Client: The target is an Lrp/AsnC family transcriptional regulator from Tateyamaria sp.: MSTCVFIQIRCRPGTTYKVAEEITLREIHSELYSTSGAYDLLMKLYVPADQDVGKFINEHLLDIDGIERSMTTMTFKVF

The starting nanobody is: QVQLQESGGGLEQAGDSLRLSCAASGLTSDIRPMGWFRQAPGKEREFVAYITSSGKYTYYTNSVKGRFTISRDNAKNTVYLQMNSLKPEDTAVYYCARKRSPRNIFHEEDYDYWGQGTQVTVSS

Here is the predicted structure of the unmutated complex.
């Protein structure tokens, strides 16, 4: 079983597509979009139920150069 | 169409090592992410390890981190699972599988081709 989360990513100016390319190479996300507003990317991700969501994201995604901050939205139920 | 064949299973003692292989044949020009799953007697099949198409990134279930290593040789269309420090709870049929699409990597329903499995038995 896995937990579905959404991650909004704010990138340094000029780095958004480089960050997106690196995320794509990691082949772990479900969906990835560029977005307008306060964040630059929106990612849908599944995390295994036996793993800490924050630790998983930190270990596998947040080392990418160009990420200034991120916001993770946990989900609980699919309708 | 892709065919996957696991090999290298066997009977080992706790603390021993074993290396599984998964050879792909058929229409293999589309290099895809690959995973290993296992099914113990009376249990559901569970995720073990995943490797990206390039082989650069790997992901593991918590119970095998630090003991198991997934790798691949894309020139040979082969994926490997090196299993060190084996424990009796690692006893299972091990399956390799090819990722259907870049979606959820941890659920068996997101894989489109599966091998027939290879038995790994670890005695105490």
């Amino acid at each position: 079983m896995s937990t579905c989360v959404f991650i909004q990513i704010r990138c340094r100016p000029g780095t958004t597509y480089k960050v997106a390319e690196e995320i794509t190479l990691r082949e772990i996300h479900s969906e990835l979009y560029s977005t307008s507003g306060a964040y630059d990317l929106l990612m849908k991700l599944y995390v295994p139920a036996d793993q800490d969501v924050g630790k998983f994201i930190n270990e596998h995604l947040l080392d990418i150069d160009g990420i200034e901050r991120s916001m993770t939205t946990m989900t609980f139920k699919v309708f | 169409q892709v065919q996957l064949q696991e090999s290298g299973g066997g009977l080992e003692q706790a603390g021993d090592s074993l290396r599984l292989s998964c050879a792909a044949s058929g229409l293999t020009s589309d290099i895809r992410p690959m995973g290993w799953f296992r099914q113990a007697p009376g249990k559901e099949r569970e995720f073990v390890a995943y490797i990206t198409s390039s082989g650069k990134y790997t992901y593991y279930t918590n119970s095998v981190k630090g003991r198991f290593t997934i790798s691949r040789d894309n020139a040979k269309n082969t994926v490997y699972l090196q299993m060190n420090s084996l424990k009796p709870e690692d006893t299972a049929v091990y399956y390799c599988a090819r990722k259907r699409s870049p979606r959820n990597i941890f659920h068996e329903e997101d894989y489109d081709y599966w091998g027939q499995g290879t038995q790994v038995t670890v005695s105490s």

All structures and binding outcomes here are computed predictions, not laboratory measurements.

Numbering sequentially along each chain, the first candidate gives the binder asparagine in place of Thr52 and tyrosine in place of Phe106. What happens?

Consultant: Predicted binding is reduced. In the starting design, our baseline, Thr52 in CDR2 rests against target Arg26 and Glu27, while Phe106 in CDR3 nestles against target Tyr46, Pro48 and Phe56. The candidate has no reliable placement, so neither mutation can be singled out.

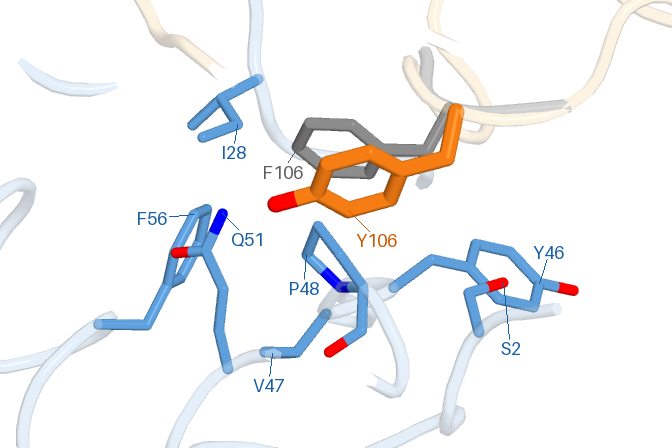
Tyrosine (orange) in place of binder Phe106 (gray), overlaid on the baseline pose, with target residues including Tyr46, Pro48 and Phe56 in blue. In every panel, a dashed line is a polar contact in that particular model; a bond that most other predictions lack is treated as absent in the text.

Client: What about serine in place of Pro33 and asparagine in place of Tyr59?

Consultant: The modelled interaction gets much weaker. Pro33 in CDR1 normally lies against target Glu27. Tyr59 in CDR2 hydrogen-bonds to the target's Arg26 backbone and leans on its Ile28 and His60. Smaller polar residues may sacrifice that packing, though the new arrangement is uncertain.

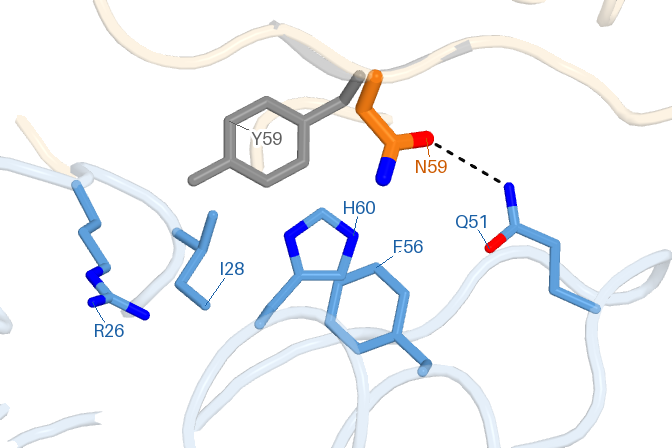
Asparagine in place of binder Tyr59, with target Arg26, Ile28 and His60.

Client: And proline in place of Ser53, with serine in place of Pro102?

Consultant: That pair reduces predicted binding. Ser53 in CDR2 hydrogen-bonds to target Glu27 through both backbone and side chain, while Pro102 in CDR3 only grazes target His29 and Ser30. Proline has neither a backbone NH nor a hydroxyl, a plausible cost, but no dependable structure confirms it.

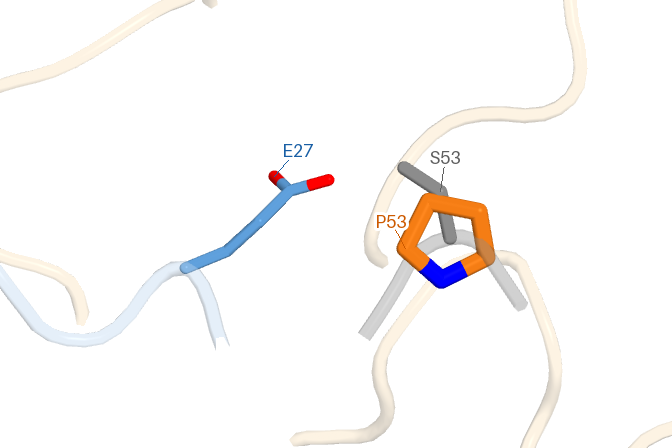
Proline in place of binder Ser53, with target Glu27.

Client: How does serine in place of His107 fare?

Consultant: Predicted binding is essentially unchanged, and the baseline stays. This CDR3 histidine hydrogen-bonds to the backbone and side chain of target Ser2, whereas serine makes no lasting contact. Those bonds seem to contribute little.

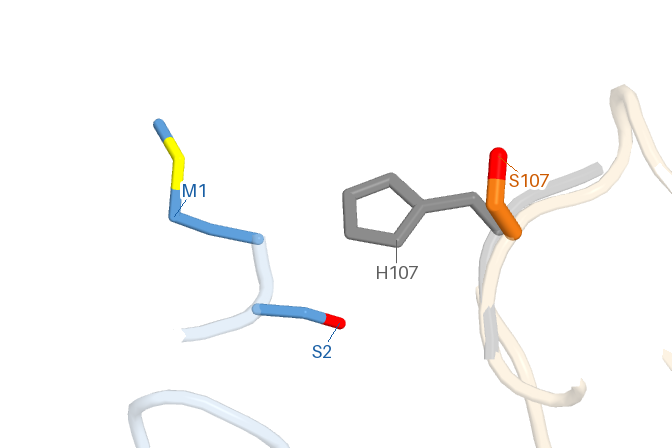
Serine in place of binder His107, with target Met1 and Ser2.

Client: Suppose the binder has histidine in place of Thr52 and phenylalanine in place of Tyr59?

Consultant: Predicted binding is greatly reduced. Phenylalanine lacks the hydroxyl for bonding to the target's Arg26 backbone, and histidine adds bulk where threonine meets target Arg26 and Glu27. With the binder's position unresolved, this candidate alone cannot separate the effects.

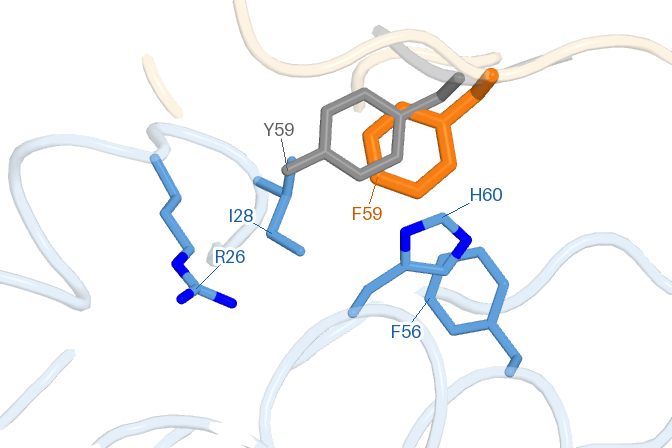
Phenylalanine in place of binder Tyr59, with target Arg26, Ile28, Phe56 and His60.

Client: What comes of arginine in place of Tyr57 and isoleucine in place of Phe106?

Consultant: A weaker modelled interaction. Tyr57 in CDR2 hydrogen-bonds to Glu22 and Arg26 on a target helix, lying along its Leu25 and Arg26. Arginine there might be repelled by target Arg26, and isoleucine gives up the ring facing target Tyr46, Pro48 and Phe56. Both explanations are tentative, since the new contacts are unclear.

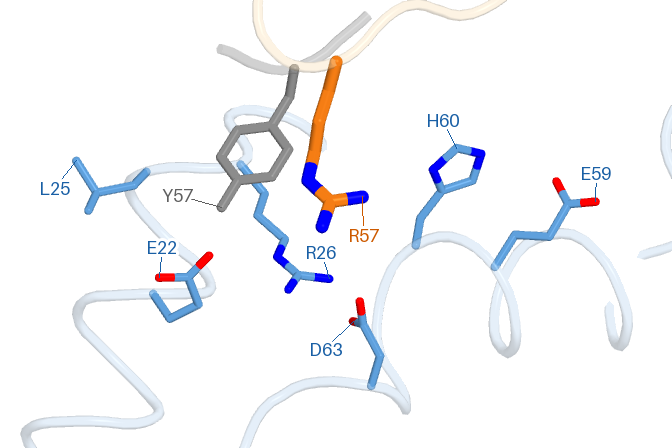
Arginine in place of binder Tyr57, with target Glu22, Leu25 and Arg26.

Client: What does alanine in place of Ser53 do?

Consultant: It reduces predicted binding. The backbone hydrogen bond to target Glu27 survives, but the side-chain bond disappears. As the only mutation, it suggests that a hydroxyl directed at this carboxylate matters.

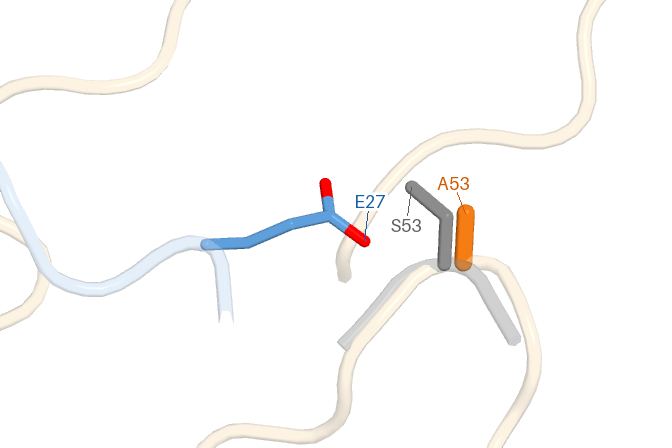
Alanine in place of binder Ser53, with target Glu27.

Client: How about aspartate in place of Asn104 and proline in place of Ile105?

Consultant: The modelled interaction gets stronger, and this candidate becomes the baseline. Like asparagine, Asp104 hydrogen-bonds to target Ser2 and sits against target Tyr46. Like isoleucine, Pro105 meets target Ile28. These contacts don't explain the gain. Proline might stiffen CDR3 in a useful shape, but either mutation could be responsible.

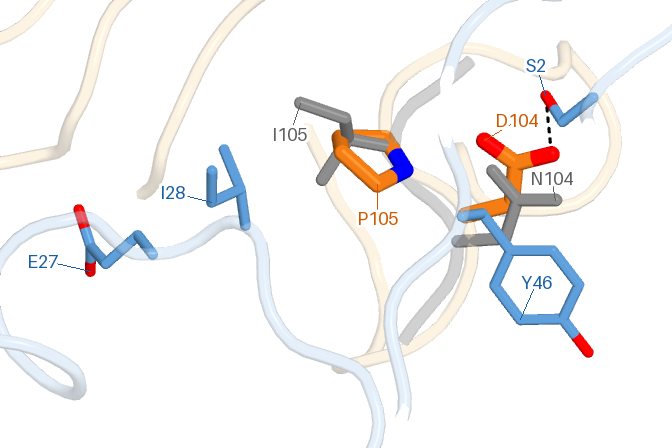
Aspartate in place of binder Asn104 and proline in place of Ile105, with target Ser2, Ile28 and Tyr46.

Client: Then lysine in place of Tyr57, with isoleucine in place of Asp104?

Consultant: Predicted binding is sharply reduced. Lys57 still touches target Arg26, but loses tyrosine's hydrogen bonds and brings positive charges together. Ile104 keeps contact with target Tyr46 while dropping the bond to target Ser2. A bond from the binder's framework Lys65 to target Gln51 also goes. Repulsion and lost polar contacts may both contribute.

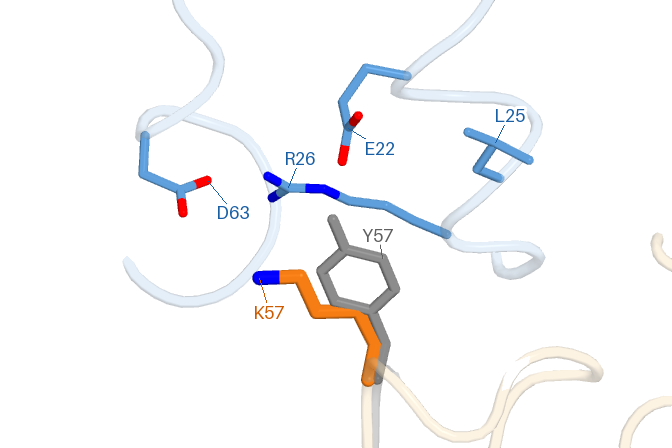
Lysine in place of binder Tyr57, with target Glu22, Leu25 and Arg26.

Client: What about phenylalanine in place of Tyr59 by itself?

Consultant: Predicted binding stays about level, so the baseline keeps tyrosine. The bond to the target's Arg26 backbone is lost, but either ring rests against target Ile28, Phe56 and His60. Binder Asp104 also gains a backbone-to-backbone bond with target His29. The hydroxyl looks dispensable, which casts suspicion on histidine at position 52 in the earlier pair, although the baseline differs.

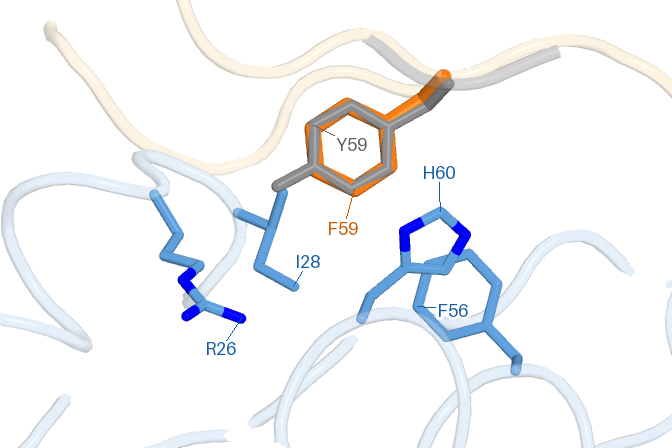
Phenylalanine in place of binder Tyr59, with target Arg26, Ile28, Phe56 and His60.

Client: And arginine in place of both Pro33 and Tyr59?

Consultant: The modelled interaction becomes far weaker, with no trustworthy arrangement of the complex. Long, charged chains replace the compact proline beside target Glu27 and the ring against target Ile28, Phe56 and His60. Any attraction to the glutamate apparently fails to compensate.

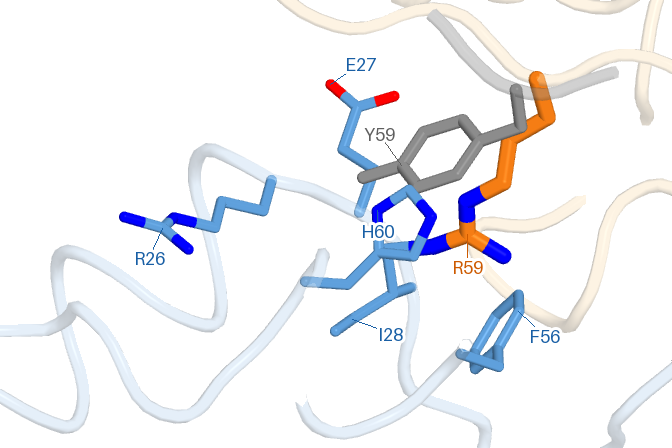
Arginine in place of binder Tyr59, with target Arg26, Ile28, Phe56 and His60.

Client: What follows from aspartate in place of Tyr57 and phenylalanine in place of Asp104?

Consultant: A large reduction in predicted binding. Asp57 merely brushes target Leu25 and Arg26, without tyrosine's hydrogen bonds. Phe104 exchanges target Ser2 and Tyr46 for contact with target Ile28 and a backbone bond to target His29. Neither charge at position 57 looks like a substitute for the ring, though each comes with a second mutation.

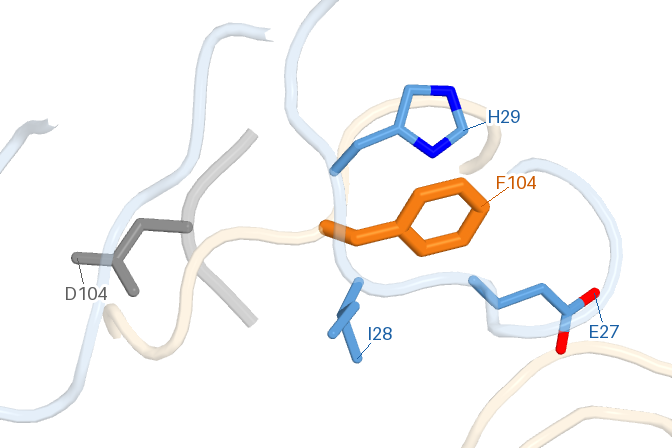
Phenylalanine in place of binder Asp104, with the baseline overlaid on the candidate's pose beside target Glu27, Ile28 and His29.

Client: How do tyrosine in place of Pro102 and serine in place of His107 do?

Consultant: Predicted binding is improved, and both mutations join the baseline. Tyr102 only skims target His29 and Ser30, as proline does, and position 107 has no persistent contact either before or after. Serine's earlier neutrality points toward tyrosine, but that comparison uses another baseline, and the contacts offer no explanation.

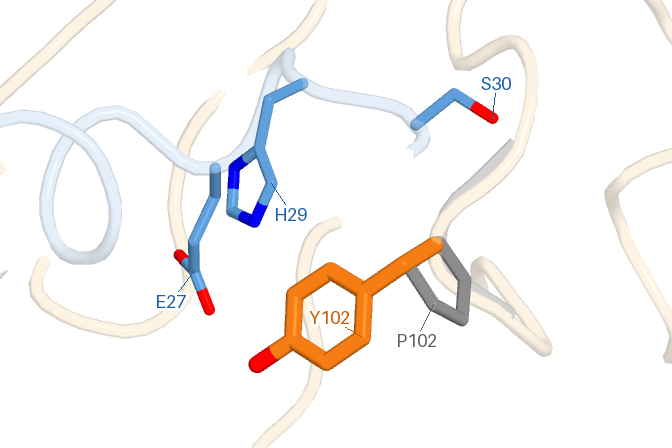
Tyrosine in place of binder Pro102, with target Glu27, His29 and Ser30.

Client: What about arginine in place of Thr52 and isoleucine in place of Tyr102?

Consultant: They make the modelled interaction much weaker, and the binder's placement is uncertain. Arginine may crowd threonine's spot against target Arg26 and Glu27, consistent with the setbacks involving asparagine and histidine there. Losing the ring near target His29 could also matter.

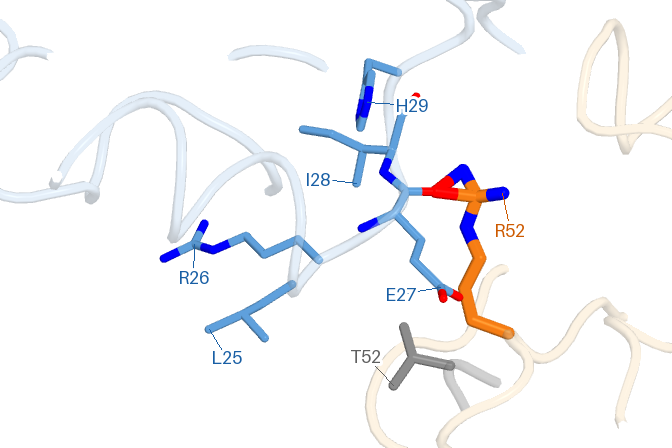
Arginine in place of binder Thr52, with target Arg26, Glu27 and Ile28.

Client: And tyrosine in place of Lys99?

Consultant: This improves predicted binding and is carried into the baseline. Lys99 in CDR3 has no stable target contact, whereas tyrosine lightly touches target Glu27. Binder Tyr50 in CDR2 now also settles against that glutamate, so the benefit may be partly indirect.

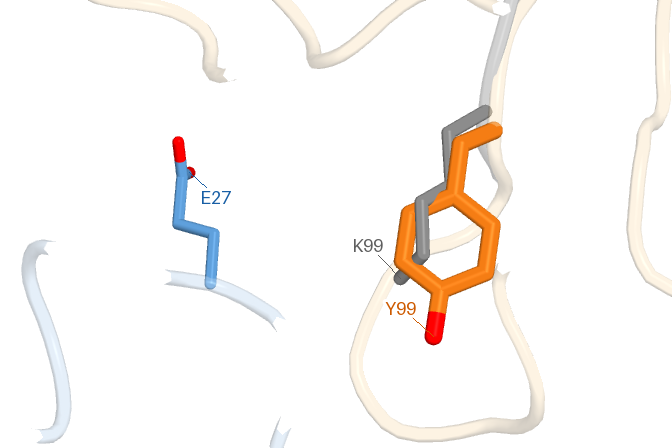
Tyrosine in place of binder Lys99, with target Glu27.

Client: What happens with threonine in place of Ser53 and lysine in place of Phe106?

Consultant: Predicted binding is heavily reduced, and no clear binding geometry emerges. Threonine retains a hydroxyl that could serve target Glu27. Lysine puts a charge where a ring meets target Tyr46, Pro48 and Phe56, probably a poor match for that largely nonpolar patch.

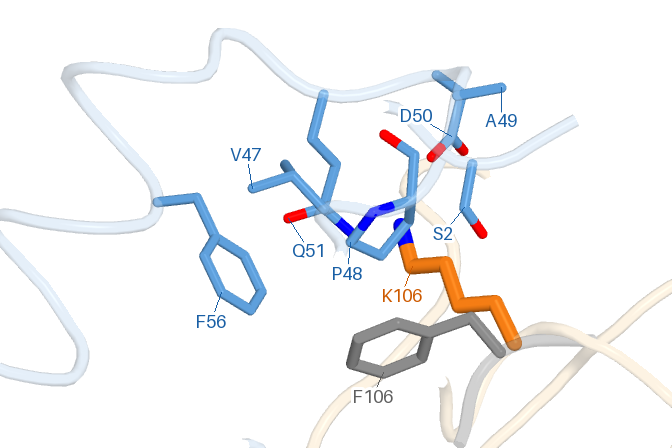
Lysine in place of binder Phe106, overlaid on the baseline pose, with target Val47, Pro48 and Phe56.

Client: And threonine in place of Ser53 alone?

Consultant: The modelled interaction is about as strong as before, and serine stays. Threonine preserves both backbone and side-chain bonding to target Glu27. Together with the alanine result, this supports the hydroxyl's importance, and it implicates lysine in the preceding candidate.

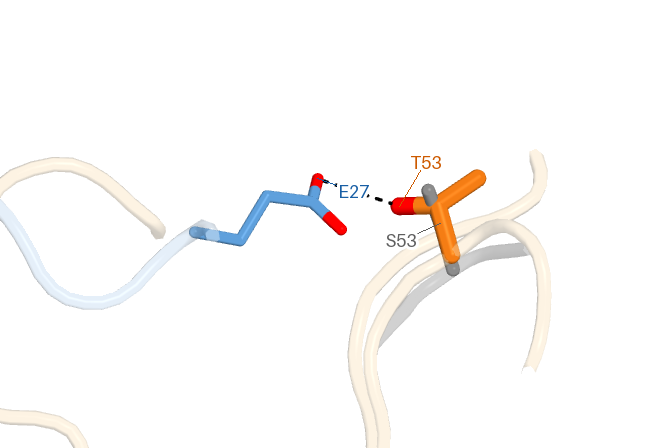
Threonine in place of binder Ser53, with target Glu27.

Client: Which design is best overall?

Consultant: The one with tyrosine in place of both Lys99 and Pro102, aspartate in place of Asn104, proline in place of Ile105 and serine in place of His107. Its predicted binding is greatly improved over the start, and its interface is modelled with confidence: QVQLQESGGGLEQAGDSLRLSCAASGLTSDIRPMGWFRQAPGKEREFVAYITSSGKYTYYTNSVKGRFTISRDNAKNTVYLQMNSLKPEDTAVYYCARYRSYRDPFSEEDYDYWGQGTQVTVSS

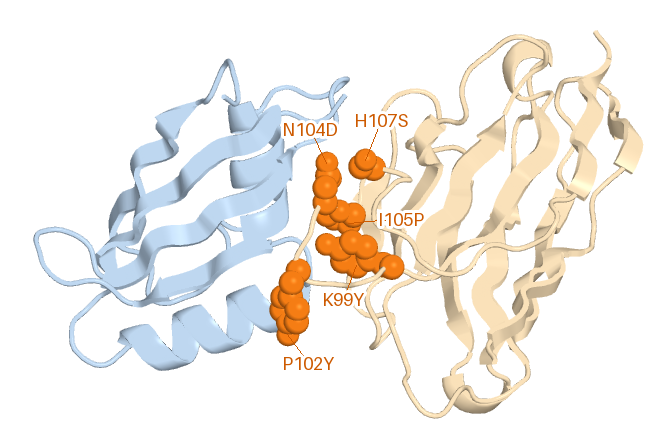
The final complex, with the target pale blue, the binder pale orange and side chains differing from the start as orange spheres.

Client: So what does this target want from a binder?

Consultant: The predictions favor a close fit around target Arg26, Glu27 and Ile28. On the binder, that means a small hydroxyl-bearing residue at 53, tyrosine at 57, an aromatic ring at 59, and Tyr50 bonding to the target's Glu27 backbone. Compact Pro33 and Thr52 also seem worth keeping, although the evidence for them and for Tyr57 comes from paired mutations.

The target's Tyr46, Pro48 and Phe56 patch appears to suit binder Phe106. Alongside it, binder Asp104 bonds to target Ser2 and binder Pro105 rests on target Ile28. The binder's framework Tyr60, Thr61, Asn62 and Lys65 add hydrogen bonds around target Asp50 and Gln51, though no candidate varies them.

The predicted gains all come from CDR3, including candidates with tyrosine at 99, near target Glu27, and at 102, which lies against target His29 in the final model. The predictions favor refining that loop while avoiding charges at 57, 59 and 106, extra bulk at 52, and loss of the hydroxyl at 53.